Client: The target is an aminoacyl-tRNA deacylase from Sporomusaceae.

Target sequence: MHYQFPWEKALQENGYAYQLLPQTRPLRSAEDGAAYFGIAVGQTAPVLLVEADPSQRFLCLLAGDRGRLDLVKAATLLNAPKLTPVKYKRVYDITGFEPGNMPLFGLNFPCLFDEALLRYPLVYGGSGQENLTLAVDPRALLALHQIAARLTCTE

Starting minibinder: MEMTFEEIAEMLIEVLSQFPYVSEDDIEDIREAFEKEPEKVLALSPEEVEEMVRKMGALEKFLKEEFAF

Structure prediction before any mutation:
């Protein structure tokens, strides 16, 4: 089997549905991606990196219709000190990915998972490769990441 | 049609402010950068502004190339 990404093997072996969807142009917002693929904004899965300090960072896997993440509640759920988003201009140096191209898989941080993603059989987010979207069963995100906490739909 | 610095800057900021990976602190940093070098913002053509509003990738390229973001 020839895989484009190392995490594809885990998705296939565990029976999680996924598709790699080429794009003809960059998609840089939840609304832009939703319009491009003809899906609900909440079916998009933006990725945000937050930190208490450089030794304590968390990857937030969010539904695209959540709006602004409540960092106070996130810190409480993660049992962490005050959290701030990693600044836009620092994300690439920390991760190797541009902020608007953050991948759903391939980064090794503990995760905050937005349960609103479970509303859909597939969610759409970054593959880590420019102009290539990953549509994936959101249960794979729960299974294949280190989940440190979950946001409920009411949060 | 001639747009003011404020009109262009606020259009771009409005687009950025709606994305979860752009924090309020990032917005403040970007607004300050625009205000420090308004000539770079004013050099944008109407077509370039429209492309940045419609396609965030163009806006991110502008931020990186002109302001080191």
């Amino acid at each position: 089997m020839h895989y484009q990404f190392p995490w594809e093997k885990a998705l296939q072996e565990n029976g999680y549905a996924y598709q790699l969807l080429p794009q003809t142009r960059p998609l840089r917002s939840a609304e832009d991606g939703a319009a491009y693929f003809g899906i609900a904004v909440g079916q998009t899965a933006p990725v945000l990196l937050v930190e208490a300090d450089p030794s304590q960072r968390f990857l937030c896997l969010l539904a695209g219709d959540r709006g602004r993440l409540d960092l106070v509640k996130a810190a409480t759920l993660l049992n962490a000190p005050k959290l701030t988003p990693v600044k836009y201009k620092r994300v690439y140096d920390i991760t190797g990915f541009e902020p608007g191209n953050m991948p759903l898989f391939g980064l090794n941080f503990p995760c905050l998972f937005d349960e609103a993603l479970l509303r859909y059989p597939l969610v759409y987010g970054g593959s880590g490769q420019e102009n290539l979207t990953l549509a994936v069963d959101p249960r794979a995100l729960l299974a294949l990441h280190q989940i440190a906490a979950r946001l409920t739909c009411t949060e | 049609m001639e747009m003011t610095f404020e009109e262009i800057a606020e259009m771009l900021i409005e687009v950025l402010s709606q994305f979860p990976y752009v924090s309020e602190d990032d917005i403040e940093d970007i607004r300050e950068a625009f205000e420090k070098e308004p000539e770079k913002v004013l050099a944008l053509s109407p077509e370039e502004v429209e492309e940045m509003v419609r396609k965030m990738g163009a806006l991110e390229k502008f931020l990186k190339e002109e302001f080191a973001f």

Consultant: Every structure and outcome here is a computed prediction, not a laboratory measurement.

Client: The first step is P20M in the binder. How does it fare?

Consultant: It comes out behind in the prediction, so the start remains the reference, our best design so far. With either proline or methionine in this loop, the binder cannot be placed reliably, leaving no contacts to compare.

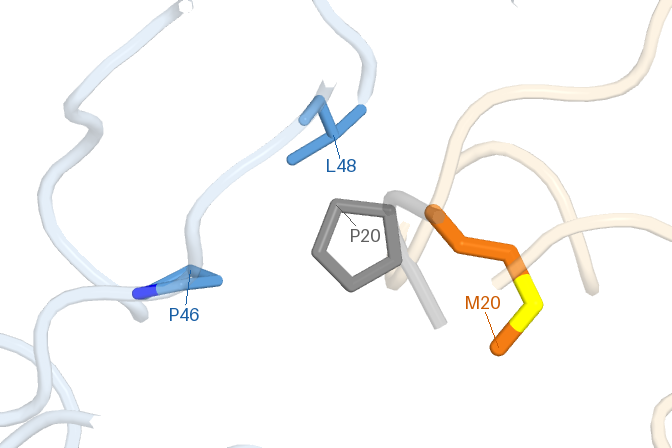
P20M with target Pro46 and Leu48; close-ups show the old side chain in gray, the new one in orange and target residues in blue. Dashes in these pictures mark polar contacts in a single prediction; only those that persist from model to model count as bonds in the text.

Client: What about Q18K, in the first helix?

Consultant: The calculation strongly favors it, and it becomes the reference. The binder now has a well-defined placement, although Lys18 only grazes target Arg28 and Ser29. Such slight contacts do not explain so large a gain.

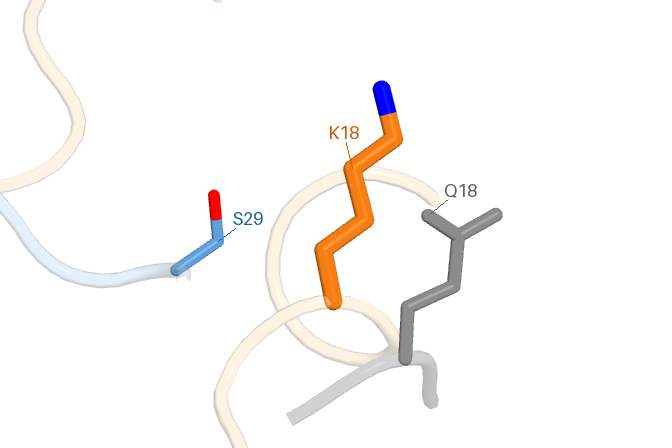
Q18K with target Ser29.

Client: And D26E, in the second helix?

Consultant: It is predicted to be very damaging. Binder Asp26 rests against target Tyr88 and hydrogen-bonds to its backbone, while the glutamate variant has no dependable placement. The charge is unchanged, which suggests that side-chain length matters.

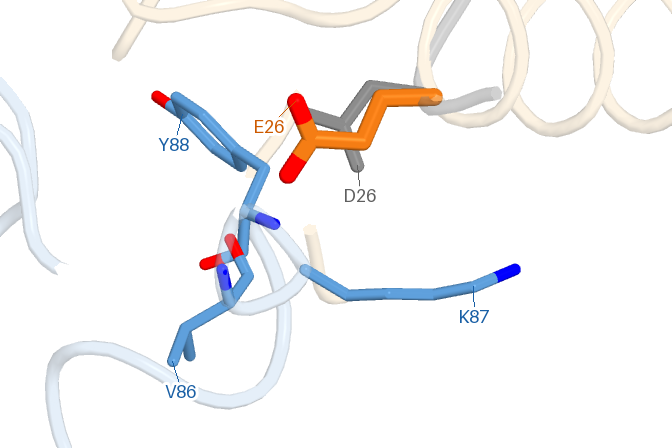
D26E overlaid on the earlier pose, with target Val86, Lys87 and Tyr88.

Client: What does E60L do in the fifth helix?

Consultant: It is predicted to destabilize the complex greatly. Binder Glu60 lies against target Arg28 and Tyr88, forming a salt bridge with the first and a hydrogen bond with the second. Leucine keeps the packing but can make neither polar interaction, the likely cause of the drop. Binder Met56 also loses its packing against that arginine.

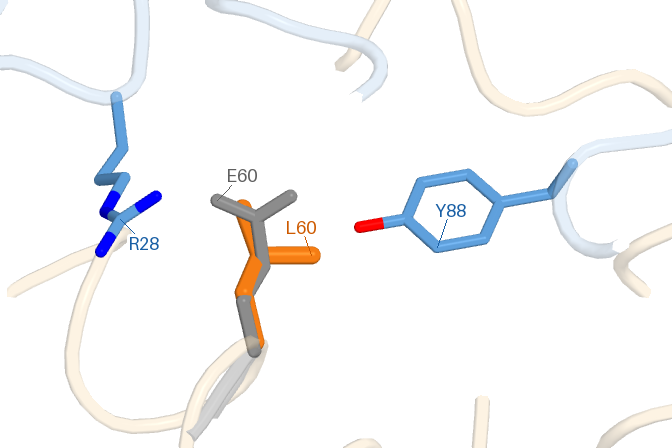
E60L with target Arg28 and Tyr88, the old binder overlaid on the new pose.

Client: How does the loop mutation Y21T compare?

Consultant: It falls far behind in the prediction. Binder Tyr21 nestles among target Arg28, Tyr88, Pro99 and Gly100 and hydrogen-bonds to the arginine. With threonine, the binding mode becomes uncertain, perhaps because a short, branched side chain cannot fill the ring's space.

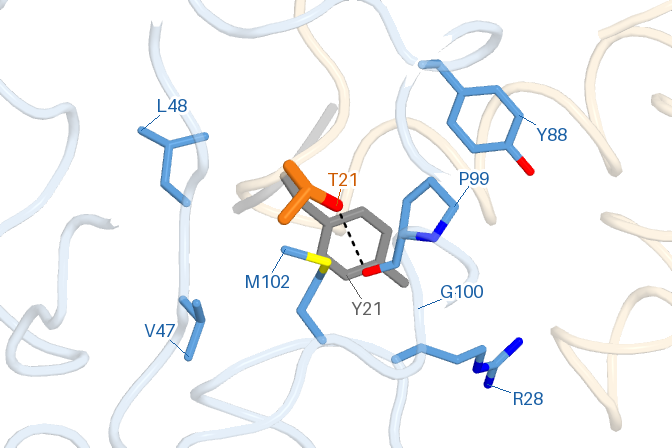
Y21T with target residues including Arg28, Tyr88, Pro99 and Gly100.

Client: And P20Q, next door?

Consultant: The calculation disfavors it. Glutamine keeps proline's contact with target Pro46 and adds a hydrogen bond to the backbone of target Gly64, so contacts do not account for the loss. Since methionine also trails, proline's rigidity may help shape this loop.

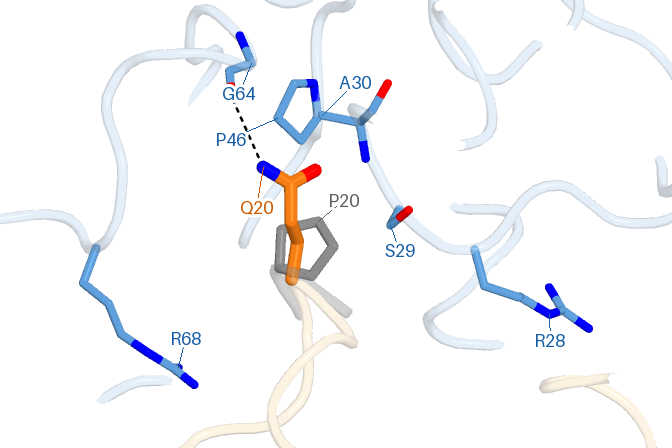
P20Q with target residues including Pro46 and Gly64.

Client: What happens with M56G, in the fifth helix?

Consultant: It is predicted to be advantageous, making the reference Q18K/M56G. Methionine leans on target Arg28, whereas glycine hardly reaches it. Less contact is no obvious benefit, though removing the side chain might relieve crowding or let the backbone adjust.

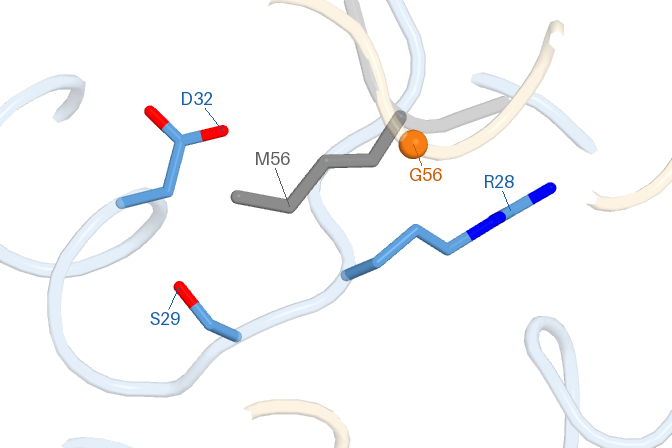
M56G with target Arg28, Ser29 and Asp32.

Client: How about A68Y, in the binder's tail?

Consultant: It comes out about level in the prediction and is not carried forward. Both alanine and tyrosine merely brush target Lys89. Binder Tyr21 picks up a hydrogen bond to target Arg28 that the current reference lacks, without evident benefit.

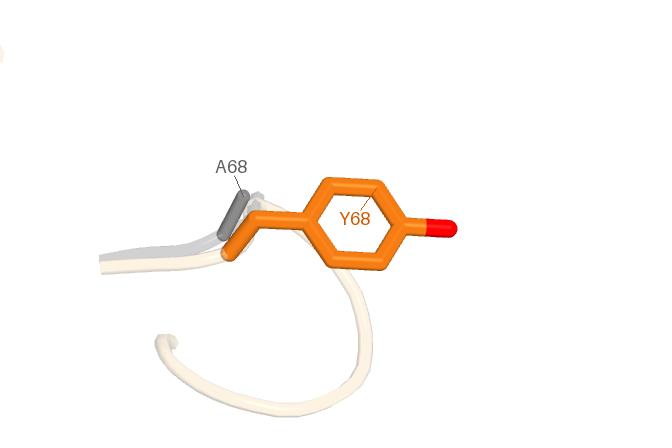
A68Y, with no target residue close enough to draw.

Client: What does the calculation make of E60Y?

Consultant: It strongly disfavors the mutation. Glutamate's salt bridge to target Arg28 and hydrogen bond to target Tyr88 give way to a complex with no reliable arrangement. Tyrosine can form hydrogen bonds, but like leucine it is uncharged, pointing to a need for the carboxylate.

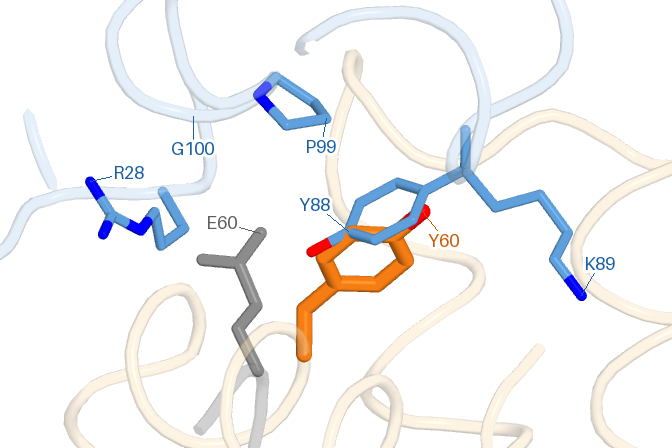
E60Y overlaid on the earlier pose, with target residues including Arg28 and Tyr88.

Client: And A68Q?

Consultant: It is predicted to be tolerated, with no real gain, so the reference keeps alanine. Glutamine likewise only skims target Lys89. Small, aromatic and polar residues all fare alike here, as expected at the edge of an interface.

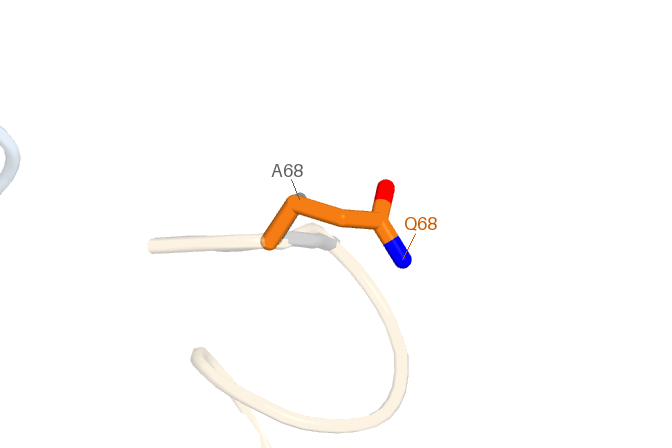
A68Q, with no target residue within drawing range.

Client: How does Y21H fare?

Consultant: The prediction is essentially unchanged, and tyrosine stays. Histidine sits against the same target residues: Arg28, Tyr88, Pro99 and Gly100. Set beside threonine, this suggests that a flat aromatic ring matters more than a hydroxyl group.

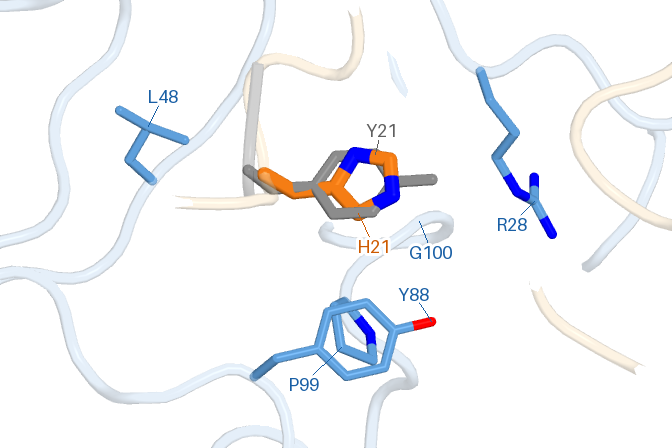
Y21H with target Arg28, Leu48, Tyr88, Pro99 and Gly100.

Client: What about E60L now that the reference carries Gly56?

Consultant: It is again predicted to be very damaging. Leucine cannot reproduce glutamate's polar links to target Arg28 and Tyr88, and this time even the binder's position is in doubt. The preference for glutamate holds in both backgrounds.

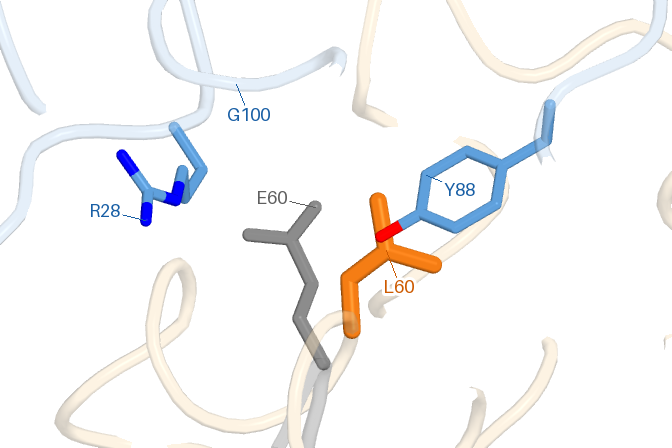
E60L overlaid on the earlier pose, with target Arg28, Tyr88 and Gly100.

Client: The next step is K55N, in the loop before the fifth helix. What is the outcome?

Consultant: It is predicted to stabilize the complex and joins the reference. Lysine has no lasting contact with the target, while asparagine settles against target Pro26. The shorter, neutral side chain may fit more easily beside that target loop, which carries positively charged Arg25 and Arg28.

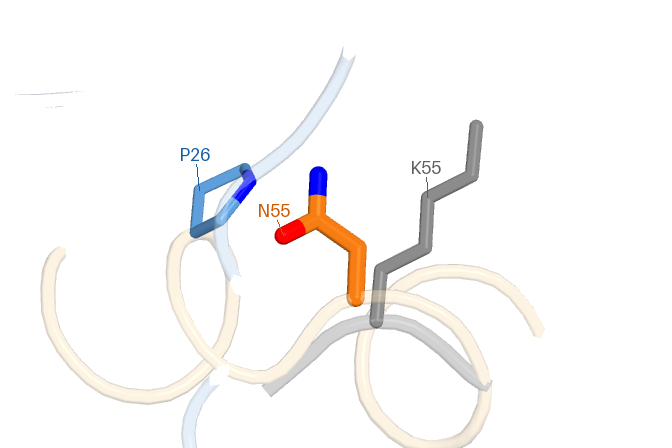
K55N with target Pro26.

Client: And D26E on this reference?

Consultant: It comes out far behind in the prediction. Glutamate keeps the packing and backbone hydrogen bond with target Tyr88 and adds contact with target Lys87. Binder Lys64 also gains contact with target Tyr88, and the backbone of binder Ala68 hydrogen-bonds to target Lys89.

However, binder Asp29 loses its salt bridge to target Lys87, and binder Asn55 and Phe69 lose their packing against target Pro26 and Lys89, respectively. The extra methylene may preserve the local bond only by shifting the binder away from other partners.

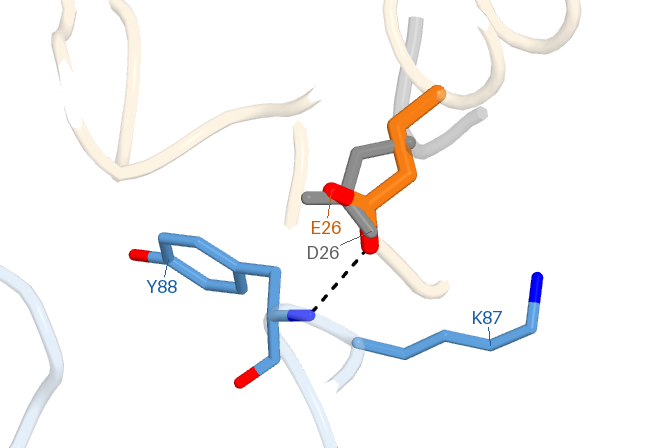
D26E with target Lys87 and Tyr88.

Client: What about D26Y?

Consultant: The calculation heavily disfavors it. Where aspartate engages the backbone of target Tyr88, tyrosine leaves the binder without a convincing docking position. Together with glutamate, it suggests that this site has little room for anything longer.

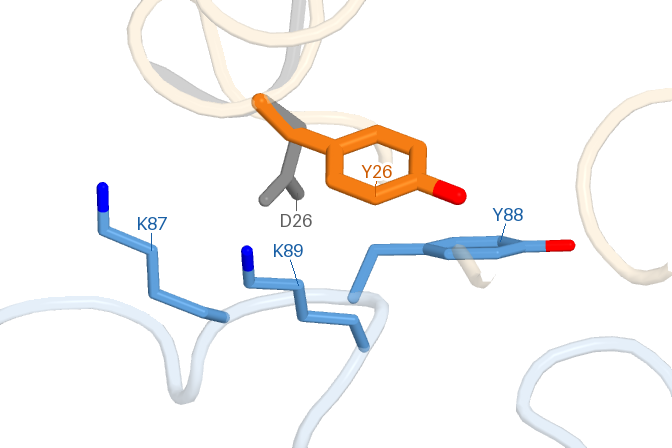
D26Y overlaid on the earlier pose, with target Lys87, Tyr88 and Lys89.

Client: How does R54M, in the fourth helix, compare?

Consultant: It is predicted to be neutral, so arginine stays. Either side chain makes only glancing contact with target Arg25, probably too little for the charge to matter.

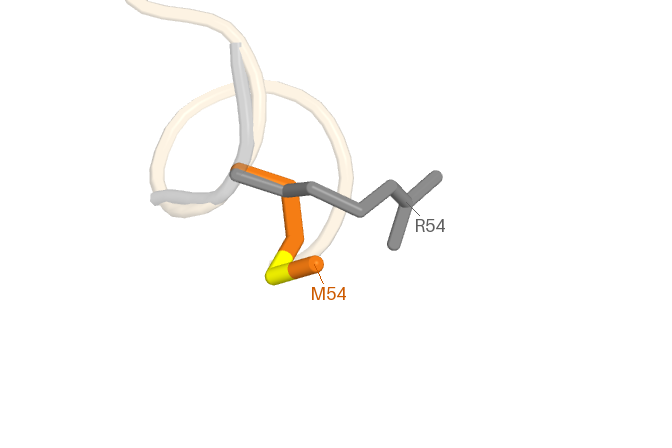
R54M, with no target residue near enough to show.

Client: And F69S, at the binder's C-terminus?

Consultant: It is predicted to destabilize the complex severely. Phenylalanine lies against target Tyr88 and Lys89, while serine offers only a hydrogen bond from its own backbone to that lysine. That apparently cannot replace the ring's nonpolar packing.

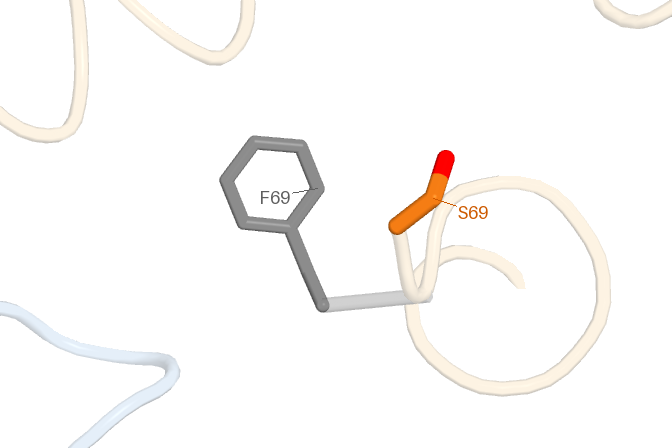
F69S, the old binder overlaid on the new pose, with no target residue close enough to draw.

Client: Which design ranks highest overall?

Consultant: Q18K/K55N/M56G, which comes out far ahead of the start in the prediction and has a confidently modelled interface.

Its sequence: MEMTFEEIAEMLIEVLSKFPYVSEDDIEDIREAFEKEPEKVLALSPEEVEEMVRNGGALEKFLKEEFAF

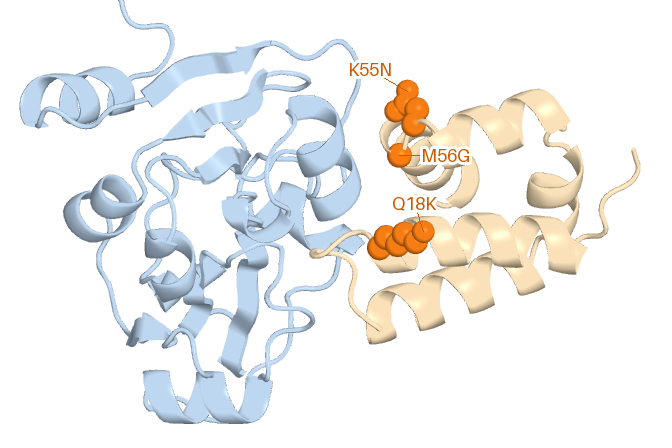
The whole final complex, with the target in pale blue, the binder in pale orange and side chains that differ from the start as orange spheres.

Client: So what does this target want from a binder?

Consultant: The predictions favor a binder that surrounds target Tyr88 and pairs acids with the nearby basic residues. On the binder, that means short Asp26 for the tyrosine's backbone, and Glu60 linking target Arg28 and Tyr88. They also favor rings for packing: tyrosine or histidine at binder position 21, and phenylalanine at 69. Binder Asp29 and Lys64 add modelled salt bridges to target Lys87 and Glu98, respectively, though no mutation tests them directly.

Around that core, the calculation prefers binder Lys18, Pro20, Asn55 and Gly56, for less certain reasons, while positions 54 and 68 tolerate the substitutions tried. The changes to avoid, by these predictions, are lengthening Asp26, replacing Glu60 with an uncharged residue, giving up Pro20, and trading the rings at 21 or 69 for small polar side chains.